Improving a Helical Minibinder Against a Bacterial Nucleotidyltransferase

The target is a bacterial nucleotidyltransferase, or possibly one domain of it. The binding site lies mainly on helices near its C-terminal end, with a smaller contribution from strands and a loop, and it mixes nonpolar side chains with charged ones. The binder is an 89-residue miniprotein that meets this surface with its first and third helices.

Target sequence: MESQERNLLIGSLAECLKEDNNLLFAYLYGSFKDYDKSVGFRDIDIALYIRGIGDVLDYALGISAALSSKYNLPVDCIPLDTTTPLFLRYGVFKDGIVLFCKDEKLMTDLMESTVNDALDFGPLREEAMKELV

Starting binder sequence: MEEEEDESVESESMQLAPDFVMDLASLLLAASSSSSISDEEVSEIVEKIKEEKEEELEEMSPEDQEMAFRLAERIADLIKRYNRRNRRR

A model of the two together, with the target as the first chain:
């Protein structure tokens, strides 16, 4: 997929997801974000901050199915909040791109919380050193 | 009257600001891993990455620049507090 086609798809995904009032911000991450330098990608990986839903994992799975059907591509959505495993959460913020953000304070609070948690987790701090050198 | 480039600029600024902040966070995490760094050393790293990312920062909307700098200060303060708790002296 060419970079222009990827950017159009990213924009379409963002607009589709933005219409859901239960989604406050979303990130694109994983190999699709970086496919320019690889022969391809496997899944479109999306992380979603979900509000007002009792079972966020089930909600994300429903969105995955709906988007996969709509775009005829494998789309994998996960919740992005304080319950998301630290390594995944940090990686999404560090290497992902923002699809949309309806509440900057919630996003920046989660980013700050994620950095704070990473200070106490040695393996993640070691990974950060490798990226800087 | 017209906000000709708001949609385009906000989209790019929305990504540039988080990138700047998380690059800063990664630098500060790495620096703090090898040894406790001083408050002044934290501030120097913040200024270094601002210089390194100057073009990207200048392309941000004023609103996104403010968010980026505000969050960068919060991150720097977290690191400073962490380093103070872990100094042996």
């Amino acid at each position: 997929m060419e970079s222009q086609e990827r950017n159009l798809l990213i924009g379409s995904l963002a607009e589709c997801l933005k219409e859901d009032n239960n989604l406050l911000f979303a990130y694109l991450y994983g190999s699709f974000k970086d496919y320019d330098k690889s022969v391809g990608f496997r899944d479109i990986d999306i992380a979603l901050y979900i509000r007002g839903i009792g079972d966020v994992l089930d909600y994300a799975l429903g969105i995955s199915a709906a988007l996969s059907s709509k775009y005829n591509l494998p789309v994998d959505c996960i919740p992005l909040d304080t319950t998301t495993p630290l390594f995944l959460r940090y990686g999404v913020f560090k290497d992902g791109i923002v699809l949309f953000c309806k509440d900057e304070k919630l996003m920046t609070d989660l980013m700050e919380s994620t950095v704070n948690d990473a200070l106490d987790f040695g393996p993640l701090r070691e990974e950060a050193m490798k990226e800087l050198v | 009257m017209e906000e000709e480039e708001d949609e385009s600029v906000e989209s790019e600024s929305m990504q540039l600001a988080p990138d700047f902040v998380m690059d800063l966070a990664s630098l500060l995490l790495a620096a703090s891993s090898s040894s406790s760094i001083s408050d002044e050393e934290v501030s120097e790293i913040v200024e270094k990455i601002k210089e390194e990312k100057e073009e990207e920062l200048e392309e941000m909307s004023p609103e996104d620049q403010e968010m980026a700098f505000r969050l960068a200060e919060r991150i720097a303060d977290l690191i400073k507090r962490y380093n103070r708790r872990n100094r042996r002296r």

All structures and binding effects described here are inferred by computation, not observed in experiments. Each design carries one swap in the binder and is compared with the parent, meaning the best design up to that point.

1. Leu29→Gly is expected to reduce affinity sharply. In the parent, this first-helix leucine rests against the target's Tyr90, Ala118 and Leu119. With glycine, the binder has no reliably modelled position on the target. Glycine offers no side chain to cover the nonpolar patch and also tends to destabilize helices, so both effects may contribute.

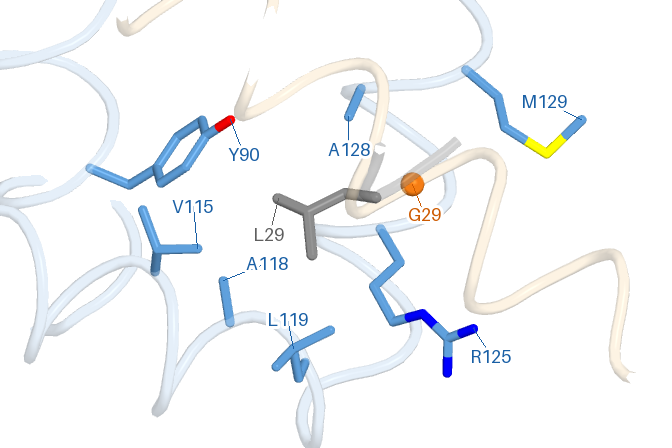
Leu29→Gly, overlaid on the parent's pose near target Tyr90, Ala118 and Leu119, with the old side chain gray, the new residue orange and target residues blue. These views use one predicted model apiece and draw its polar contacts as dashes; some don't hold up in repeat predictions, and the text doesn't count them.

2. Met67→Ser ranks lower than the parent. From the third helix, methionine lies across the target's Glu104 and Thr108, whereas serine only grazes Glu104. Even polar residues have carbon atoms to pack against, and serine is probably too short to use them.

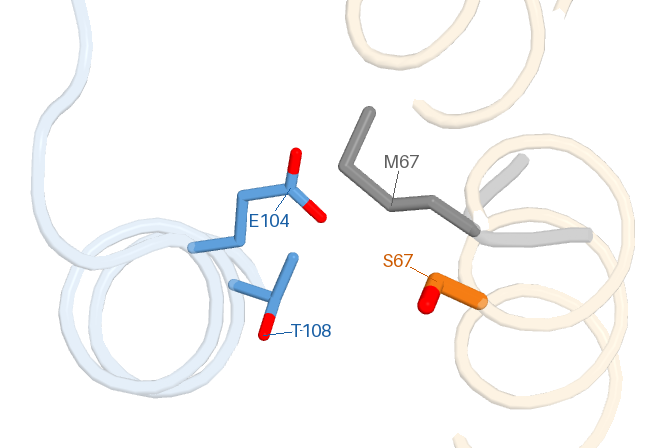
Met67→Ser beside target Glu104 and Thr108.

3. Met22→Leu ranks far lower. This first-helix methionine sits among the target's Tyr90, Phe93, Lys94, Met111 and Val115, and the leucine variant yields no dependable model of the complex. Both side chains are hydrophobic, which points to shape as the cause: a flexible, unbranched chain may fit a pocket that a forked one cannot.

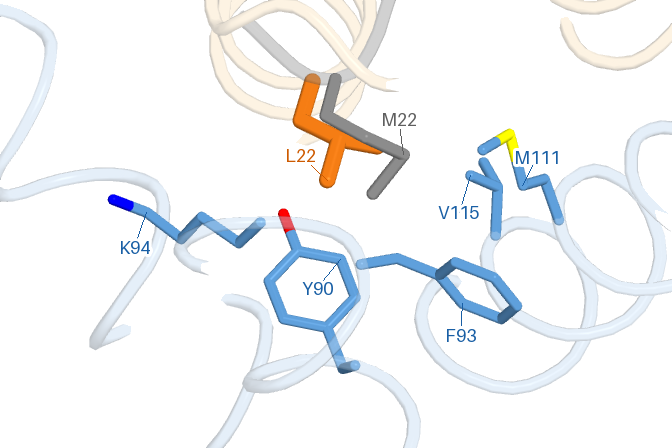
Met22→Leu among target Tyr90, Phe93, Lys94, Met111 and Val115.

4. Asp23→Thr is expected to reduce affinity. The aspartate, also in the first helix, forms a salt bridge with the target's Lys94. Threonine makes no lasting contact, and the binder's Ser26 loses its packing against the same lysine. The charge pair plausibly both attracts the lysine and holds it in place.

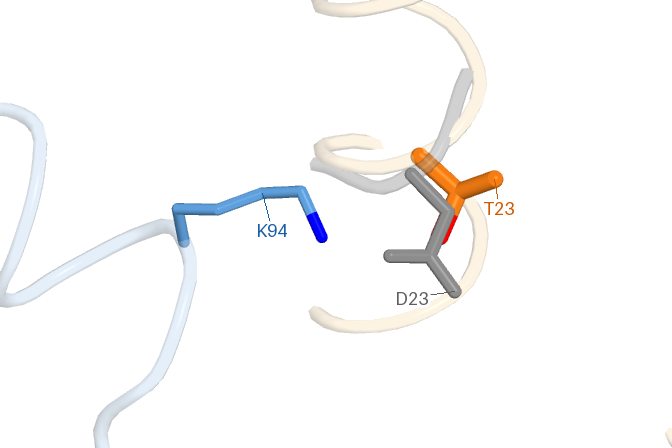
Asp23→Thr beside target Lys94.

5. Glu63→His is expected to enhance affinity. In the parent, this third-helix glutamate places a negative charge near the target's Glu104. Histidine instead hydrogen-bonds to Glu104 and packs against it, while the binder's Gln15 gains packing with target Val98. Relief of repulsion and the new bond are both likely contributors, though this swap cannot separate them. The design becomes the parent.

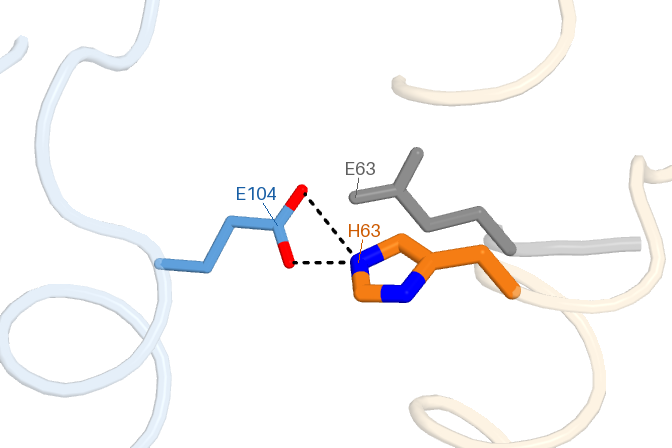
Glu63→His beside target Glu104.

6. Ser26→Thr ranks higher. The first-helix serine hydrogen-bonds to the target's Tyr90 and lies against Lys94. Threonine preserves these interactions and adds a hydrogen bond from the binder's backbone to Tyr90. Its extra methyl group may fill the space more snugly while leaving the hydroxyl available. The new parent carries both His63 and Thr26.

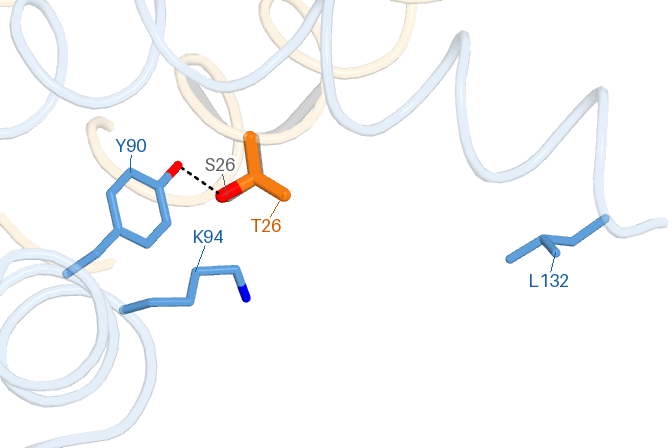
Ser26→Thr with target Tyr90, Lys94 and Leu132.

7. Glu2→Phe leaves predicted affinity about the same. Neither side chain makes a persistent target contact from this spot at the binder's N-terminus. Elsewhere, binder Tyr82 gains a hydrogen bond to target Arg125, and binder Met14 loses contact with target Met107. An aromatic ring has little to offer where it has no partner, and the swap is not kept.

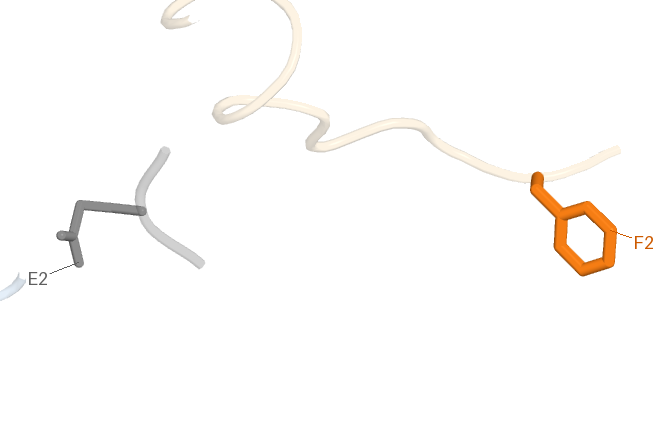
Glu2→Phe, with the parent overlaid on the new pose and no target residue close enough to draw.

8. Glu2→Arg ranks level with the parent. Arginine also finds no stable partner, although the distant bond between binder Tyr82 and target Arg125 appears again. Since acidic, aromatic and basic residues fare alike, position 2 seems to matter little to the interface. Glutamate stays.

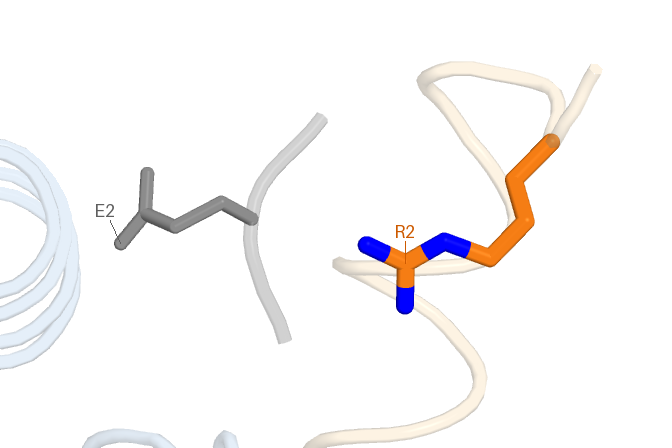
Glu2→Arg, with the parent overlaid on the new pose and no target residue within drawing range.

9. Leu29→Ile is expected to leave affinity essentially unchanged. Isoleucine retains the packing with target Tyr90 and Leu119, gives up Ala118, and reaches Arg125 and Ala128. Taken with the glycine result, this suggests that the position needs nonpolar bulk but tolerates a different branching pattern. The parent keeps leucine.

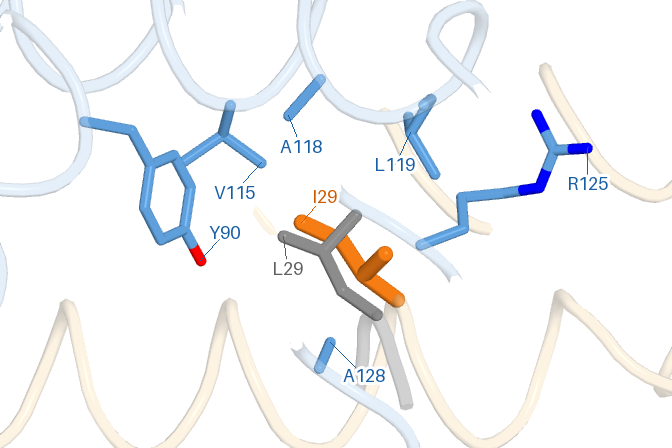
Leu29→Ile among target Tyr90, Ala118, Leu119, Arg125 and Ala128.

10. Tyr82→Val ranks lower. Near the end of the third helix, tyrosine hydrogen-bonds to the backbone of target Leu119 and packs against Leu119 and Pro123. Valine keeps only the Leu119 packing, and binder Leu78 loses contact with target Glu112. The swap removes a ring and a hydroxyl together, so by itself it cannot show which is missed.

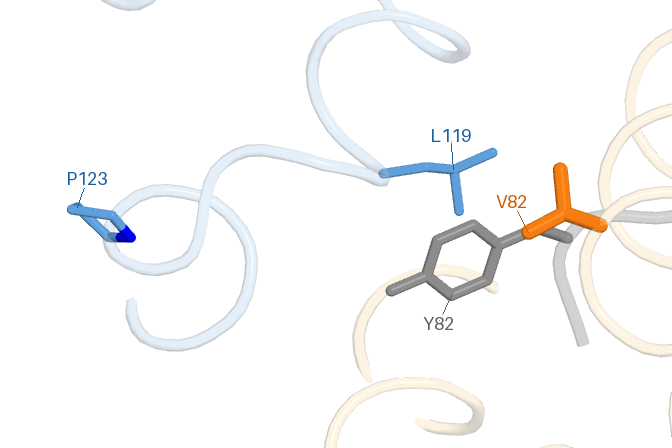
Tyr82→Val beside target Leu119 and Pro123.

11. Glu7→Thr makes no appreciable difference to the ranking. Early in the first helix, the glutamate merely brushes the target's Glu15, and threonine has no consistent contact. Binder Tyr82 gains its bond to target Arg125, while binder Thr26 loses its backbone bond to target Tyr90. Position 7 appears peripheral, and the parent stands.

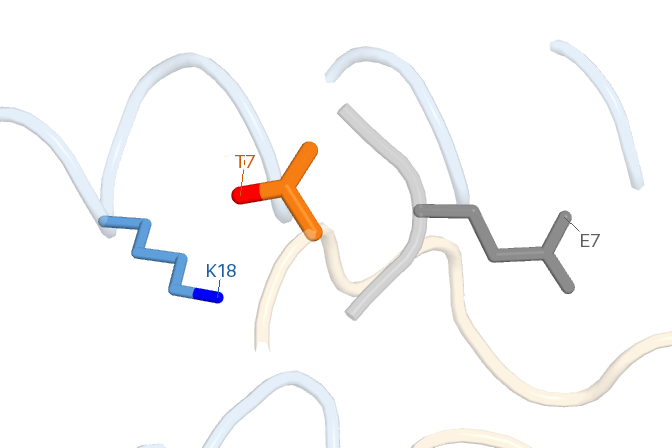
Glu7→Thr near target Lys18, with the parent overlaid on the new pose.

12. Leu71→Ala is expected to reduce affinity greatly. This third-helix leucine packs against the target's Thr108 and Met111, while alanine scarcely reaches Thr108. The losses extend to the first helix, where Met14 parts from target Glu104 and Met107, and Val21 from target Met111. Leu71 therefore seems to support a hydrophobic cluster shared by both helices.

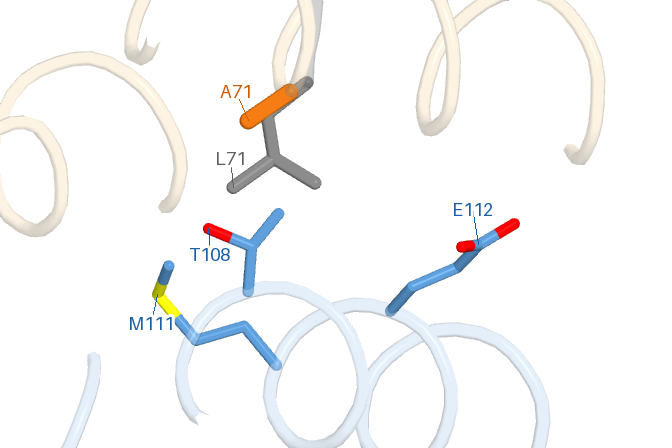
Leu71→Ala beside target Thr108, Met111 and Glu112.

13. Tyr82→Phe ranks about equal to the parent. Phenylalanine still packs against target Leu119 but lacks the hydrogen bond to its backbone and the Pro123 contact. Binder Met14 also loses touch with target Glu104 and Met107. Valine has the same listed contact with Leu119 yet ranks lower, so the ring's bulk probably matters more than the hydroxyl. Tyrosine is retained.

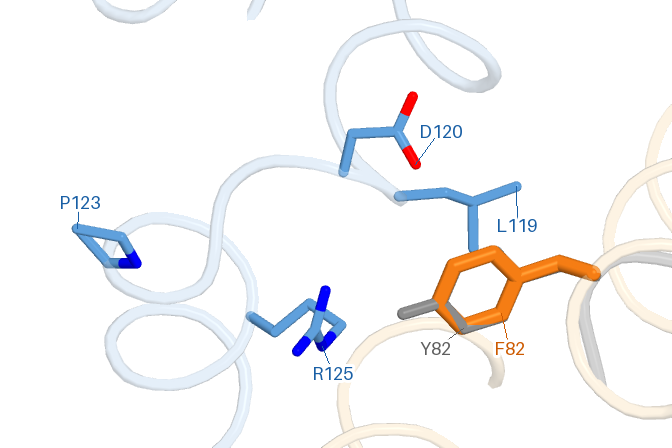
Tyr82→Phe with target Leu119, Asp120, Pro123 and Arg125.

14. Pro18→Thr is expected to enhance affinity. Both residues pack against the target's Met111, so the local contact does not explain the gain. Farther away, the binder's Ser32 backbone and Tyr82 form hydrogen bonds with target Arg125, though the Tyr82 bond also appears in designs that rank no higher. Proline lacks the backbone NH used in helical hydrogen bonding, and replacing it may let the first helix settle more favorably. Thr18 joins His63 and Thr26 in the parent.

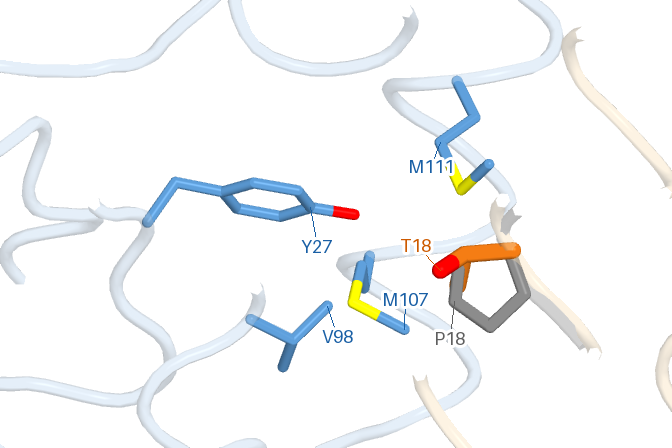
Pro18→Thr among target Tyr27, Val98, Met107 and Met111.

15. Met14→Leu has little effect on predicted affinity. From the first helix, methionine touches the target's Val98, Cys101, Glu104 and Met107; leucine keeps only Val98 and Met107. Binder Gln15 gains packing with target Val98, and binder Ser32 loses its bond to target Arg125. The swap that is so costly at position 22 is tolerated here, perhaps because this patch is less enclosed. It is not carried forward.

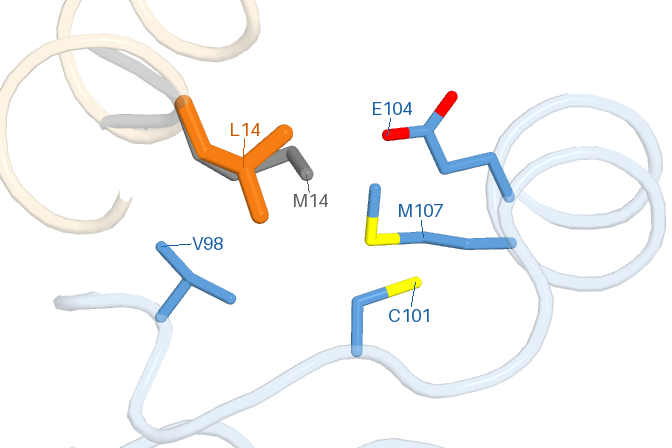
Met14→Leu with target Val98, Cys101, Glu104 and Met107.

16. Val21→Ile ranks alongside the parent. Either side chain packs from the first helix against target Met111, and binder Thr18 picks up a contact with target Val98. Valine apparently covers this spot well enough that an additional carbon adds little, and it remains.

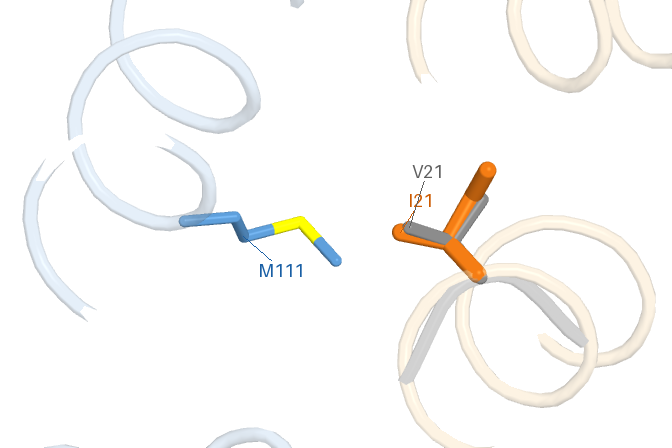
Val21→Ile beside target Met111.

17. Tyr82→Phe, now in the parent containing Thr18, is again expected to leave affinity much as it was. Here tyrosine hydrogen-bonds to and packs against both Leu119 and Arg125 of the target. Phenylalanine retains only the Leu119 packing, and binder Ser32 also loses its bond to Arg125. The result strengthens the inference that the hydroxyl is dispensable. The parent is unchanged.

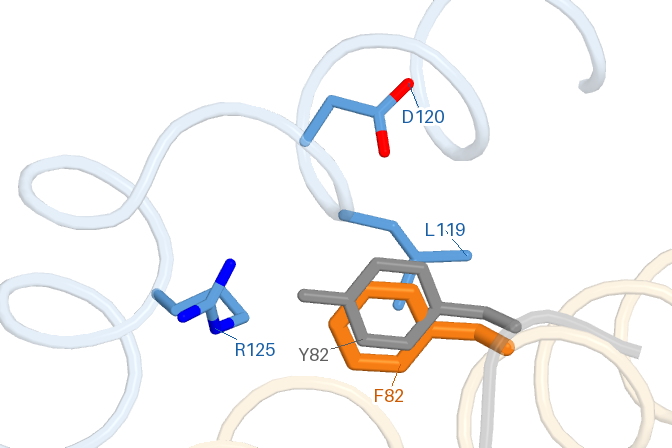
Tyr82→Phe with target Leu119, Asp120 and Arg125.

18. Ser33→Glu produces no clear shift in rank. The first-helix serine hydrogen-bonds to target Arg125 and packs against it and Met129. Glutamate loses these contacts and lies near the like-charged target Glu126, while binder Ser32 and Tyr82 lose their bonds to Arg125. The contacts alone do not explain why this costs so little, though exposed polar groups may be as well satisfied by water. Serine stays.

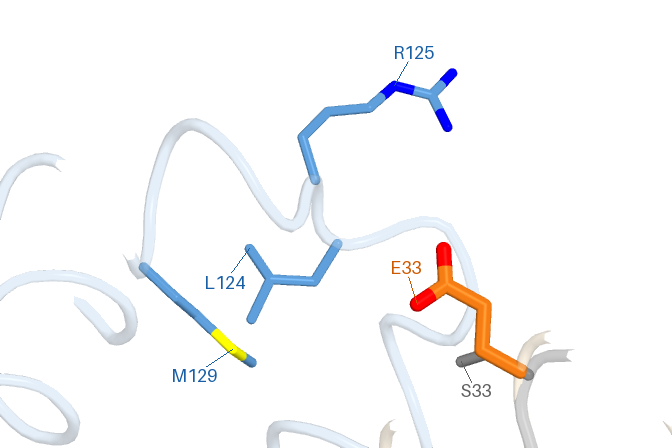
Ser33→Glu near target Leu124, Arg125 and Met129.

19. Leu27→Phe is predicted to be neutral for affinity. Both side chains reach from the first helix to the target's Leu132, and the bond between binder Ser32 and target Arg125 drops out. The larger ring finds no additional partner, which probably accounts for the lack of benefit. Leucine is kept.

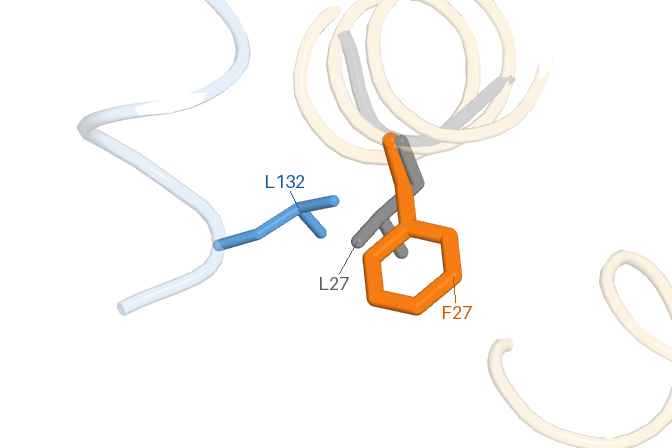
Leu27→Phe beside target Leu132.

The best design overall is design 14, which combines Glu63→His, Ser26→Thr and Pro18→Thr. It ranks far higher than the starting binder, and its interface is modelled with confidence.

Final binder sequence: MEEEEDESVESESMQLATDFVMDLATLLLAASSSSSISDEEVSEIVEKIKEEKEEELEEMSPHDQEMAFRLAERIADLIKRYNRRNRRR

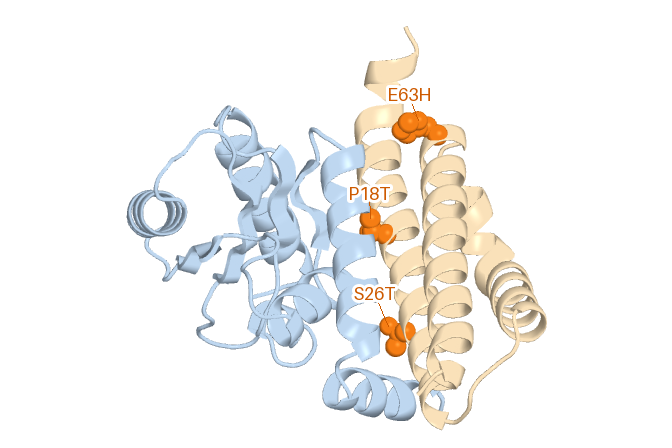
The final complex, with the target pale blue, the binder pale orange and the side chains that differ from the start shown as orange spheres.

For this target, the predictions favor a well-filled hydrophobic core built around binder positions 22, 29 and 71. They favor methionine at 22, in the pocket bounded by target Tyr90, Phe93 and Met111; leucine or isoleucine at 29, against target Tyr90 and Leu119; and leucine at 71, over target Thr108 and Met111. A long side chain at 67 and an aromatic ring at 82 extend this packing.

Around the core, the models prefer aspartate at binder position 23 to pair with target Lys94, threonine at 26 to bond with target Tyr90, histidine at 63 opposite target Glu104, and threonine over proline at 18. The changes they disfavor are shrinking the main packing residues, putting leucine at 22, removing the charge at 23 and returning glutamate to 63. Binder positions 2, 7, 14, 21, 27 and 33 accept the swaps tried without predicted gain, and the hydrogen bonds to target Arg125 appear to count for much less than the fit of the core.